# Tuning a nanobody against an HNH domain-containing protein

The target is an HNH domain-containing protein from a Bacteroidota bacterium.

Target sequence: MKENDFLCPQCRGQLKPNNKIIFSVKTKDGSVGLMLLSPHLGEYSVVKHKSFKLIDGEHLEVYCPICHENLGDQHEHKDLAKVLMINGEDKEYEIVFSLIVGQKCTYKVLGEDVEPFGEDADEYFNFWGEAPAY

Starting nanobody, numbered sequentially like the target: QVQLQESGGGLVQPGGSLRLSCAASGSLSRSNLMGWYRQTPGNQRELVATISSGGTINYADSLKGRFTISRENAENTVYLQMNSLKPEDTAIYYCKYKTFSRYEPPIEYWGQGTQVTVSS

The two are predicted to dock like this:
């Protein structure tokens, strides 16, 4: 089975060196840690050190562990972040996901097309990008 | 504009089955989410199941195993198979169609609803 690659939009570093996507995370209270997430869109399991506490509903700061870019700055909506995904057919997608702990929504974007994932994708955000500048 | 036509509701005995369908027509979006919500008097509409144009399915946790959503993209029609029906499933079932686009805000469309009644 061909696997998807996940890249930082800024540095294009590989975020999935094995079977988990790795982010650096900072909580509202200033705690920092690593989060390992499923590479399967629509799965929301989280692996992290037990001492690193996440609070449902909290807005996280999520960073590329390689170049330290704030992935929330990669999307126009303040509660969403973006990474890139290259599928087994070498198509490059934007993967937009929630910065809110416990929200299960992910959006796979190719050009104008948006495919929603997760039980919260319908209820949660007015997702859209800004129109191209002219 | 999107128009939704629901069908398949009705009266059924406990333990019975019903299959709801919802056909979408009009100015359809390529990326969309279709699904079913239900509402009892005095309560908010609650999620039953959704299915995206790409085939991604989600169910309300309490309904997993009894209800199955499926979709025929060529006809822009979504189906809800409801098995092992209980009196608690009595509600108005609404079809929902939500657009998704990179450059435009999503638009939600709702059907008129179809009554499902599970009599004791």
């Amino acid at each position: 089975m061909k696997e998807n690659d996940f890249l930082c939009p800024q540095c294009r570093g590989q975020l999935k060196p094995n079977n988990k996507i790795i982010f650096s995370v900072k909580t509202k209270d200033g705690s920092v840690g690593l989060m390992l997430l499923s590479p399967h869109l629509g799965e929301y399991s989280v692996v992290k050190h037990k001492s690193f506490k996440l609070i449902d509903g909290e807005h996280l700061e999520v960073y590329c562990p390689i170049c330290h870019e704030n992935l929330g700055d990669q999307h126009e909506h303040k509660d969403l972040a973006k990474v890139l995904m290259i599928n087994g057919e070498d198509k490059e997608y934007e993967i937009v996901f929630s910065l809110i702990v416990g929200q299960k929504c992910t959006y796979k974007v190719l050009g104008e097309d948006v495919e929603p994932f997760g039980e919260d994708a319908d209820e949660y955000f007015n997702f859209w990008g800004e129109a191209p500048a002219y | 504009q999107v128009q939704l036509q629901e069908s398949g509701g009705g009266l059924v005995q406990p333990g019975g089955s019903l299959r709801l369908s919802c056909a979408a027509s009009g100015s359809l979006s390529r990326s969309n989410l279709m699904g079913w919500y239900r509402q009892t008097p005095g309560n908010q509409r609650e999620l039953v199941a959704t299915i995206s144009s790409g085939g991604t399915i989600n169910y309300a946790d309490s309904l997993k195993g009894r209800f199955t959503i499926s979709r025929e993209n060529a006809e822009n029609t979504v189906y809800l198979q409801m098995n092992s029906l209980k009196p608690e499933d009595t509600a108005i079932y609404y079809c929902k169609y939500k657009t998704f686009s990179r450059y435009e805000p999503p638009i939600e469309y709702w059907g008129q609803g179809t009554q499902v009644t599970v009599s004791s």

All structures and binding effects here are computed predictions, not measurements.

## 1. Ser52→Arg/Thr56→His/Glu104→Asp

In the binder's CDR2 loop, Ser52 and Thr56 hydrogen-bond to target Glu115 and rest against target Pro116 and Phe117, respectively. Glu104, in CDR3, grazes target Trp128.

This variant's predicted grip on the target is far looser than before. No reliable complex emerges, perhaps because larger side chains crowd CDR2, though no single mutation can be blamed. The starting design remains the parent sequence.

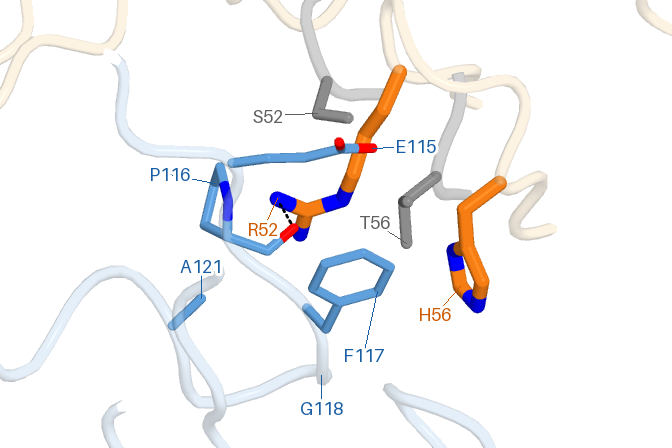
Ser52→Arg and Thr56→His near target Glu115, Pro116 and Phe117, with old side chains gray, new ones orange and target residues blue. Only one of the repeated predictions is pictured each time, with dashes for its possible hydrogen bonds; the text counts only contacts that most of the models share.

## 2. Asn58→Tyr

Asn58 in CDR2 lies against target Gly118 and Glu119, hydrogen-bonding to the glycine's backbone.

If this mutation were made, binding would probably improve. Tyrosine gives up that hydrogen bond but stays against target Glu119, where its broad ring may offer a better packing surface. This variant becomes the parent sequence.

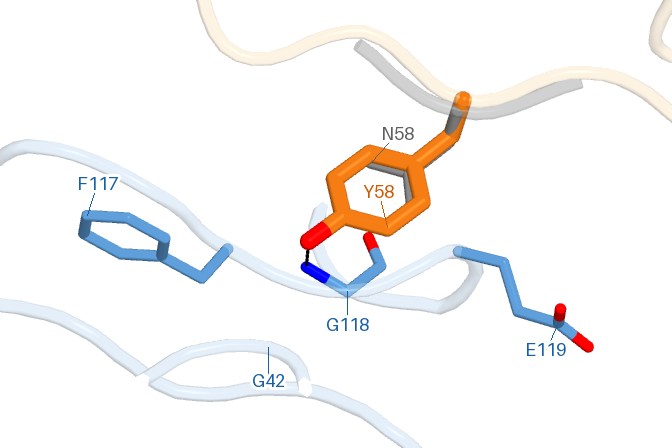
Asn58→Tyr beside target Gly118 and Glu119.

## 3. Ser31→Gly/Ser52→Asp

Ser31 in CDR1 touches target Val114 and hydrogen-bonds to its backbone, while binder Ser52 rests on target Pro116.

With both mutations in place, predicted binding is much weaker than for the parent sequence, and the nanobody's placement is uncertain. Losing the serine hydroxyl at 31 could be responsible, as could putting a negative charge near target Glu115.

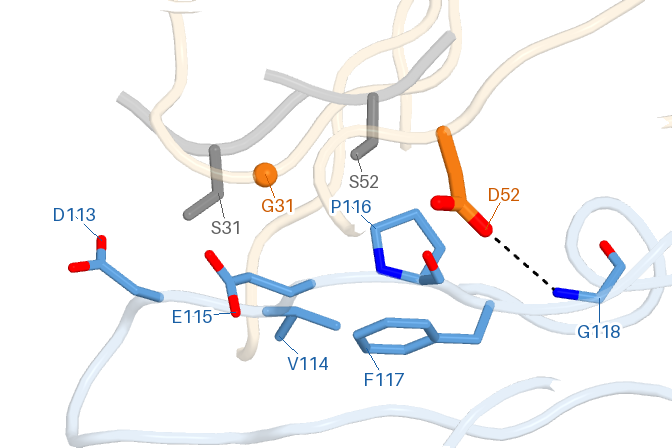
Ser31→Gly and Ser52→Asp near target Val114, Glu115 and Pro116.

## 4. Leu33→His

Leu33 in CDR1 sits against target Pro116 and Asp122.

Under this mutation, the interface is expected to weaken. Histidine keeps both contacts and even adds a hydrogen bond to target Asp122, so the contacts alone do not explain the loss.

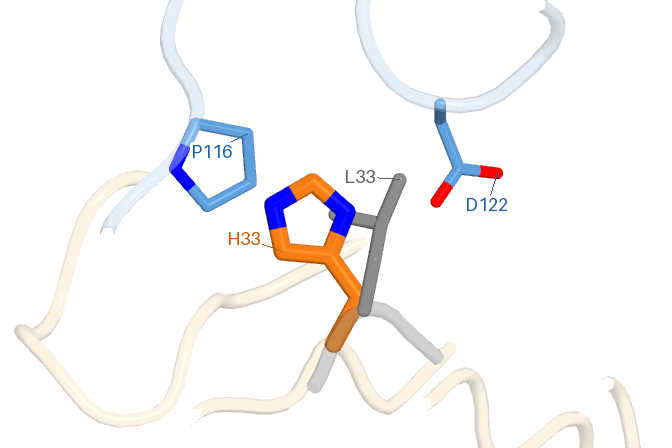
Leu33→His beside target Pro116 and Asp122.

## 5. Arg30→Ser/Lys98→Tyr

Arg30 in CDR1 forms a salt bridge with target Asp113. Lys98 in CDR3 lies against target Asp122, pairing with its charge and hydrogen-bonding to its backbone.

This variant is predicted to bind far less tightly than the parent sequence, with no dependable binding geometry. Each mutation removes a positive partner for a target aspartate, and either or both may matter.

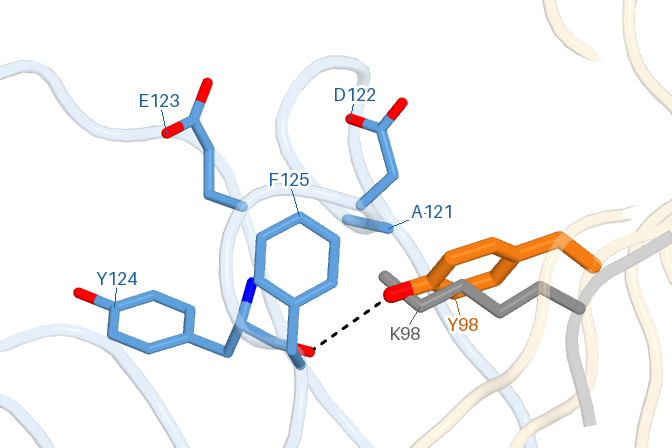
Lys98→Tyr near target Asp122, Tyr124 and Phe125.

## 6. Leu33→Arg/Pro106→Ala

Binder Leu33 contacts target Pro116 and Asp122, and Pro106 in CDR3 leans on target Phe125.

The variant's modelled grip is far tighter than before, making it the new parent sequence. Arg33 still touches target Pro116, and it adds a salt bridge to target Asp122 and a hydrogen bond to the backbone of target Gly118. Ala106 stays against target Phe125, and their backbones now hydrogen-bond.

Elsewhere, the backbones of binder Gly54 and Thr56 gain hydrogen bonds to target Glu115, and binder Lys98 gains one to the backbone of target Tyr124. Binder Arg102 stops resting on target Glu112.

Arginine's reach and charge plausibly suit this acidic patch, while alanine has a backbone NH that proline lacks. Their contributions cannot be separated.

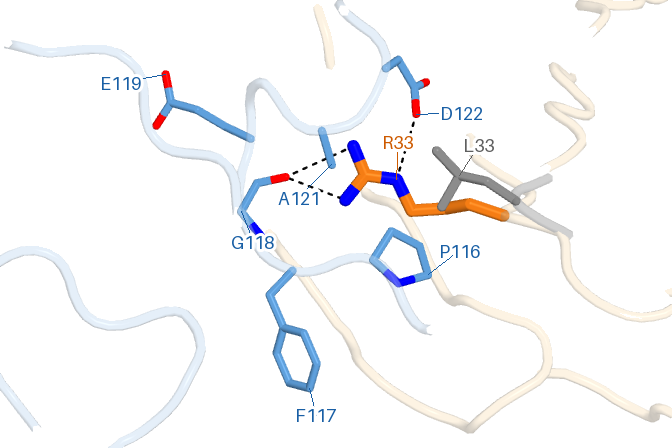
Leu33→Arg among target Pro116, Gly118 and Asp122.

## 7. Arg30→His/Lys98→Met/Phe100→Trp

Binder Arg30 pairs with target Asp113. Binder Lys98 touches target Asp122 and Phe125 and hydrogen-bonds to the target backbone at Asp122 and Tyr124. Phe100 in CDR3 nestles among target Tyr107, Val114, Pro116 and Ala121.

Making these mutations would probably compromise binding severely. His30 replaces the salt bridge with a hydrogen bond and packing, Met98 loses the backbone hydrogen bonds, and Trp100 trades target Ala121 for Phe127. Both the lost polar interactions and the added bulk may contribute.

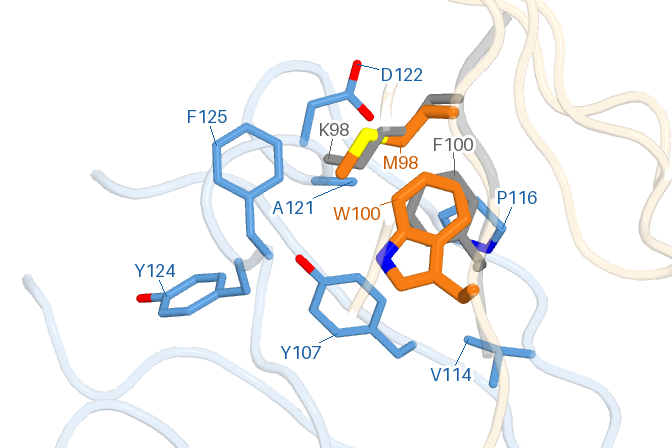
Lys98→Met and Phe100→Trp near target Tyr107, Val114, Pro116 and Asp122.

## 8. Phe100→Val

The ring of binder Phe100 covers the largely hydrophobic patch of target Tyr107, Val114, Pro116 and Ala121.

With valine in place, computed binding is much weaker than for the parent sequence, and no convincing bound arrangement appears. Valine is also hydrophobic, but probably too short to span the patch.

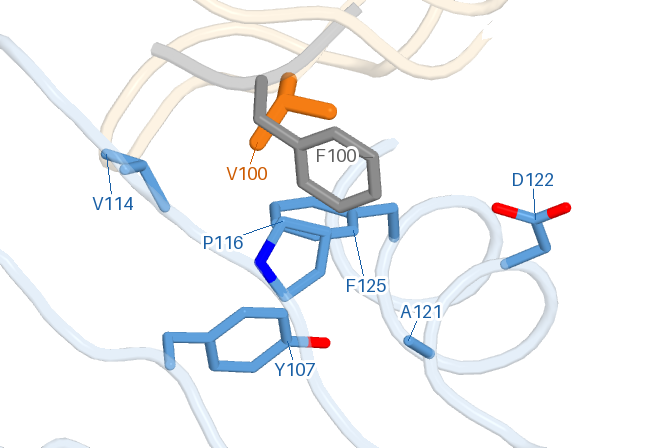
Phe100→Val facing target Tyr107, Val114, Pro116 and Ala121.

## 9. Arg102→Asp

Arg102 in CDR3 makes a salt bridge with target Glu94 and touches target Val109 and Trp128, with a backbone hydrogen bond to the latter.

Under this charge reversal, the interface is predicted to become far weaker. The complex cannot be modelled reliably, but aspartate likely loses arginine's reach and may repel target Glu94.

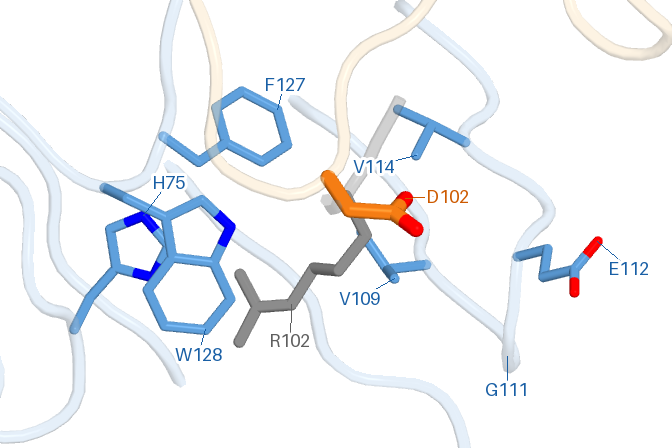
Arg102→Asp, overlaid on the parent's pose, near target Val109, Glu112 and Trp128.

## 10. Ser31→Arg/Tyr58→Gln

Binder Ser31 sits against target Val114 and bonds to its backbone. In the current parent sequence, Tyr58 both touches and hydrogen-bonds to target Glu119.

The variant is expected to bind far less tightly than the parent sequence, and its position on the target is unresolved. Arginine may not fit the serine's space, and glutamine may pack less well than a ring.

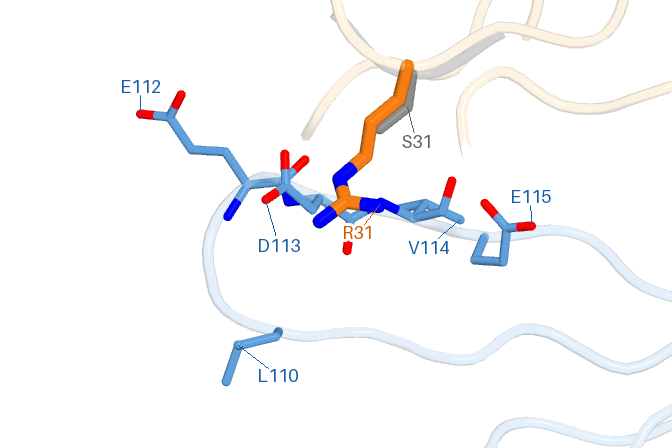
Ser31→Arg, overlaid on the parent's pose, near target Asp113, Val114 and Glu115.

## 11. Asn32→Tyr/Lys98→Arg/Glu104→Gln

Asn32 in CDR1 has no lasting target contact, and binder Glu104 only brushes target Phe125. Binder Lys98 touches target Asp122 and Phe125 and bonds to the target backbone at Asp122 and Tyr124.

This variant's predicted grip is tighter than before, so it becomes the parent sequence. Arg98 keeps the backbone bonds and adds a salt bridge to target Asp122, though it leaves target Phe125. Neither Tyr32 nor Gln104 engages the target consistently. The salt bridge is a plausible reason, but this variant alone cannot establish that.

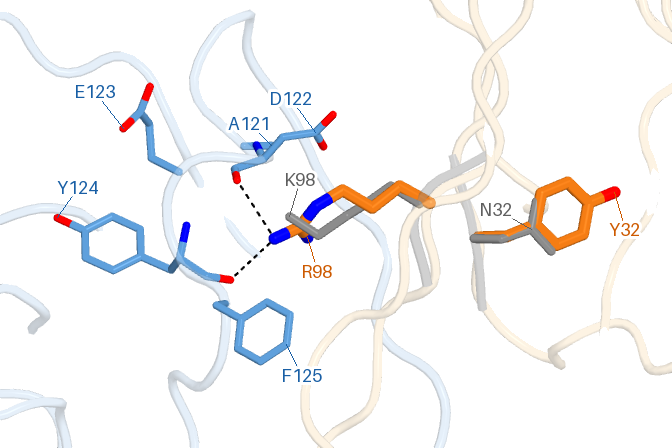
Lys98→Arg and Asn32→Tyr, with target Asp122, Tyr124 and Phe125.

## 12. Phe100→Trp

Binder Phe100 still rests among target Tyr107, Val114, Pro116 and Ala121.

If tryptophan replaced it, binding would probably suffer badly. The larger ring keeps those neighbours and also reaches target Asp122, while binder Arg98 picks up target Phe125. In the nanobody framework, however, Tyr37 loses its hydrogen bond to target Asp122 and Leu47 loses contact with target Glu119. The extra bulk may shift how the whole binder sits.

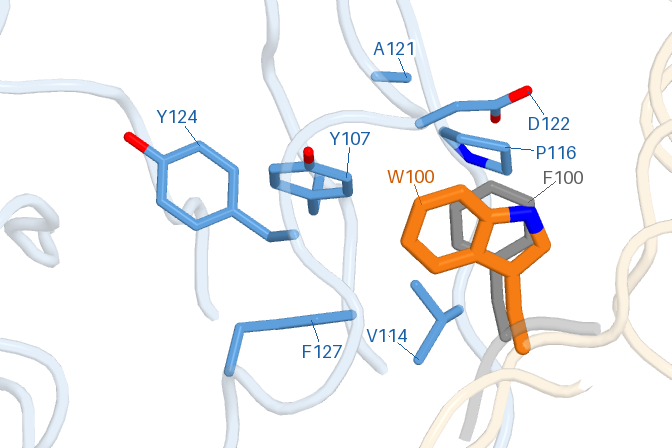
Phe100→Trp among target Tyr107, Val114, Pro116, Ala121 and Asp122.

## 13. Gly54→Val/Arg98→Lys/Pro105→Gly

Gly54 in CDR2 hydrogen-bonds through its backbone to target Glu115. Binder Arg98 engages target Asp122 and Tyr124, and Pro105 in CDR3 skims target Phe125 and Asn126.

With these mutations in place, predicted binding is much weaker than for the parent sequence, with no well-defined complex. Valine might strain CDR2, lysine might lose the salt bridge, and glycine might loosen CDR3.

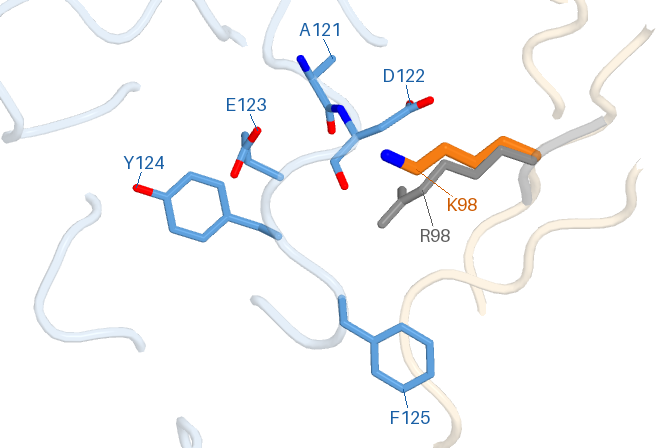
Arg98→Lys, overlaid on the parent's pose, near target Asp122 and Tyr124.

## 14. Arg98→Tyr

Binder Arg98 forms a salt bridge with target Asp122 and hydrogen-bonds to the target backbone there and at Tyr124.

Under this mutation, the modelled interface becomes far weaker. Tyrosine merely rests against target Asp122, and binder Leu47 and Tyr58 lose their packing and hydrogen bond, respectively, with target Glu119. Binder Glu108 no longer sits close to the like charge of target Asp122, but that relief apparently cannot replace arginine's polar interactions.

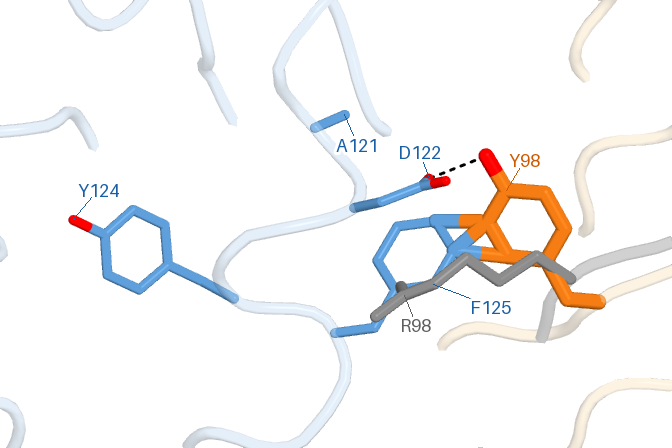
Arg98→Tyr beside target Asp122, Tyr124 and Phe125.

## 15. Tyr58→Gly/Arg98→Ser

Binder Tyr58 lies along target Glu119 and hydrogen-bonds to it, while binder Arg98 holds target Asp122 and the backbone of target Tyr124.

This variant is predicted to bind far less tightly than the parent sequence. Gly58 makes no persistent contact, and Ser98 offers only a hydrogen bond to target Asp122. Both seem too small to replace what was removed, though their shares of the loss are unknown.

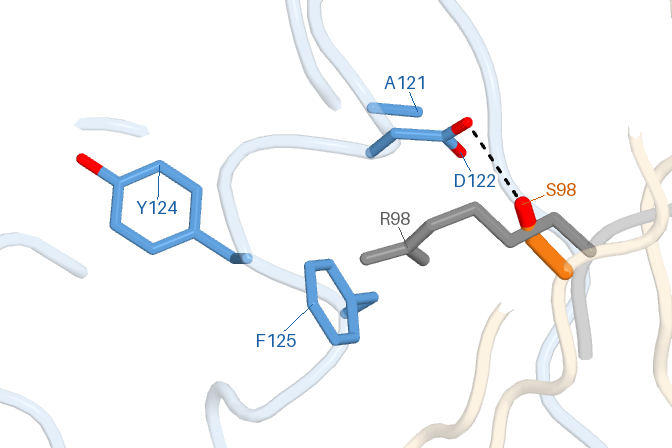
Arg98→Ser near target Asp122 and Tyr124.

## 16. Arg98→Lys

Here the only change is to binder Arg98, with its salt bridge to target Asp122 and its hydrogen bonds to the target backbone.

The variant's computed grip is looser than before. Lysine keeps the backbone bonds and touches target Phe125, and binder Arg30 gains contact with target Glu112, but the salt bridge at 98 disappears. This isolates an advantage for arginine, probably because its broad guanidinium group can engage backbone and carboxylate together.

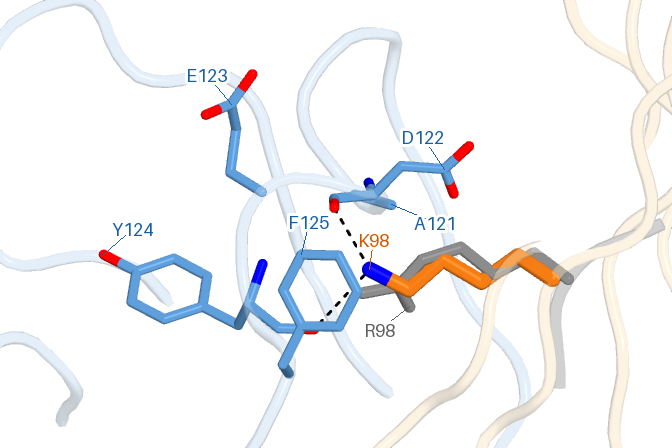
Arg98→Lys beside target Asp122, Tyr124 and Phe125.

## What this target wants

The best design is variant 11, which carries Asn32→Tyr/Leu33→Arg/Asn58→Tyr/Lys98→Arg/Glu104→Gln/Pro106→Ala. Its interface is confidently modelled, and its predicted binding is far stronger than the starting nanobody's.

Final sequence: QVQLQESGGGLVQPGGSLRLSCAASGSLSRSYRMGWYRQTPGNQRELVATISSGGTIYYADSLKGRFTISRENAENTVYLQMNSLKPEDTAIYYCKYRTFSRYQPAIEYWGQGTQVTVSS

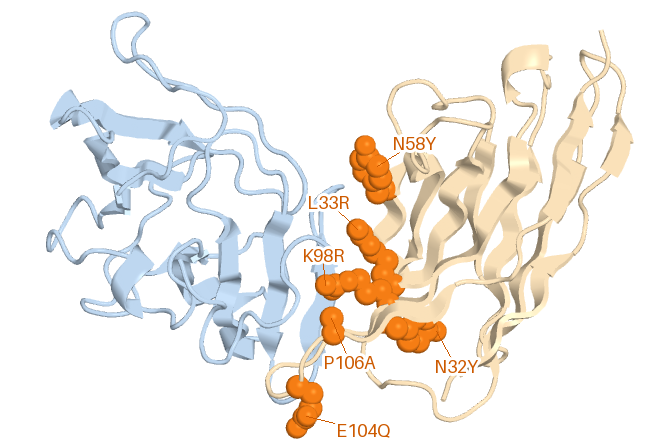
The final complex, with the target pale blue, the binder pale orange and side chains that differ from the start as orange spheres.

The predictions favor positive side chains matched to the target's acids. Target Asp122 is the hub, met by binder Arg33, Lys96 and Arg98, along with a hydrogen bond from binder Tyr37. At position 98, arginine beats both lysine and tyrosine. Binder Arg30 and Arg102 pair with target Asp113 and Glu94, respectively.

They also favor well-sized rings: phenylalanine at binder position 100, over target Tyr107, Val114, Pro116 and Ala121, and tyrosine at 58, against target Glu119. The binder's small residues Ser31, Ser52, Gly54 and Thr56 hydrogen-bond along the target strand at Val114 and Glu115, and binder Ala106 pairs backbones with target Phe125.

The predictions argue against shrinking or enlarging binder Phe100, removing the charge at 98, or placing aspartate at 102 or histidine at 33. Replacing the small residues along the strand also looks risky, although that evidence comes only from combined mutations.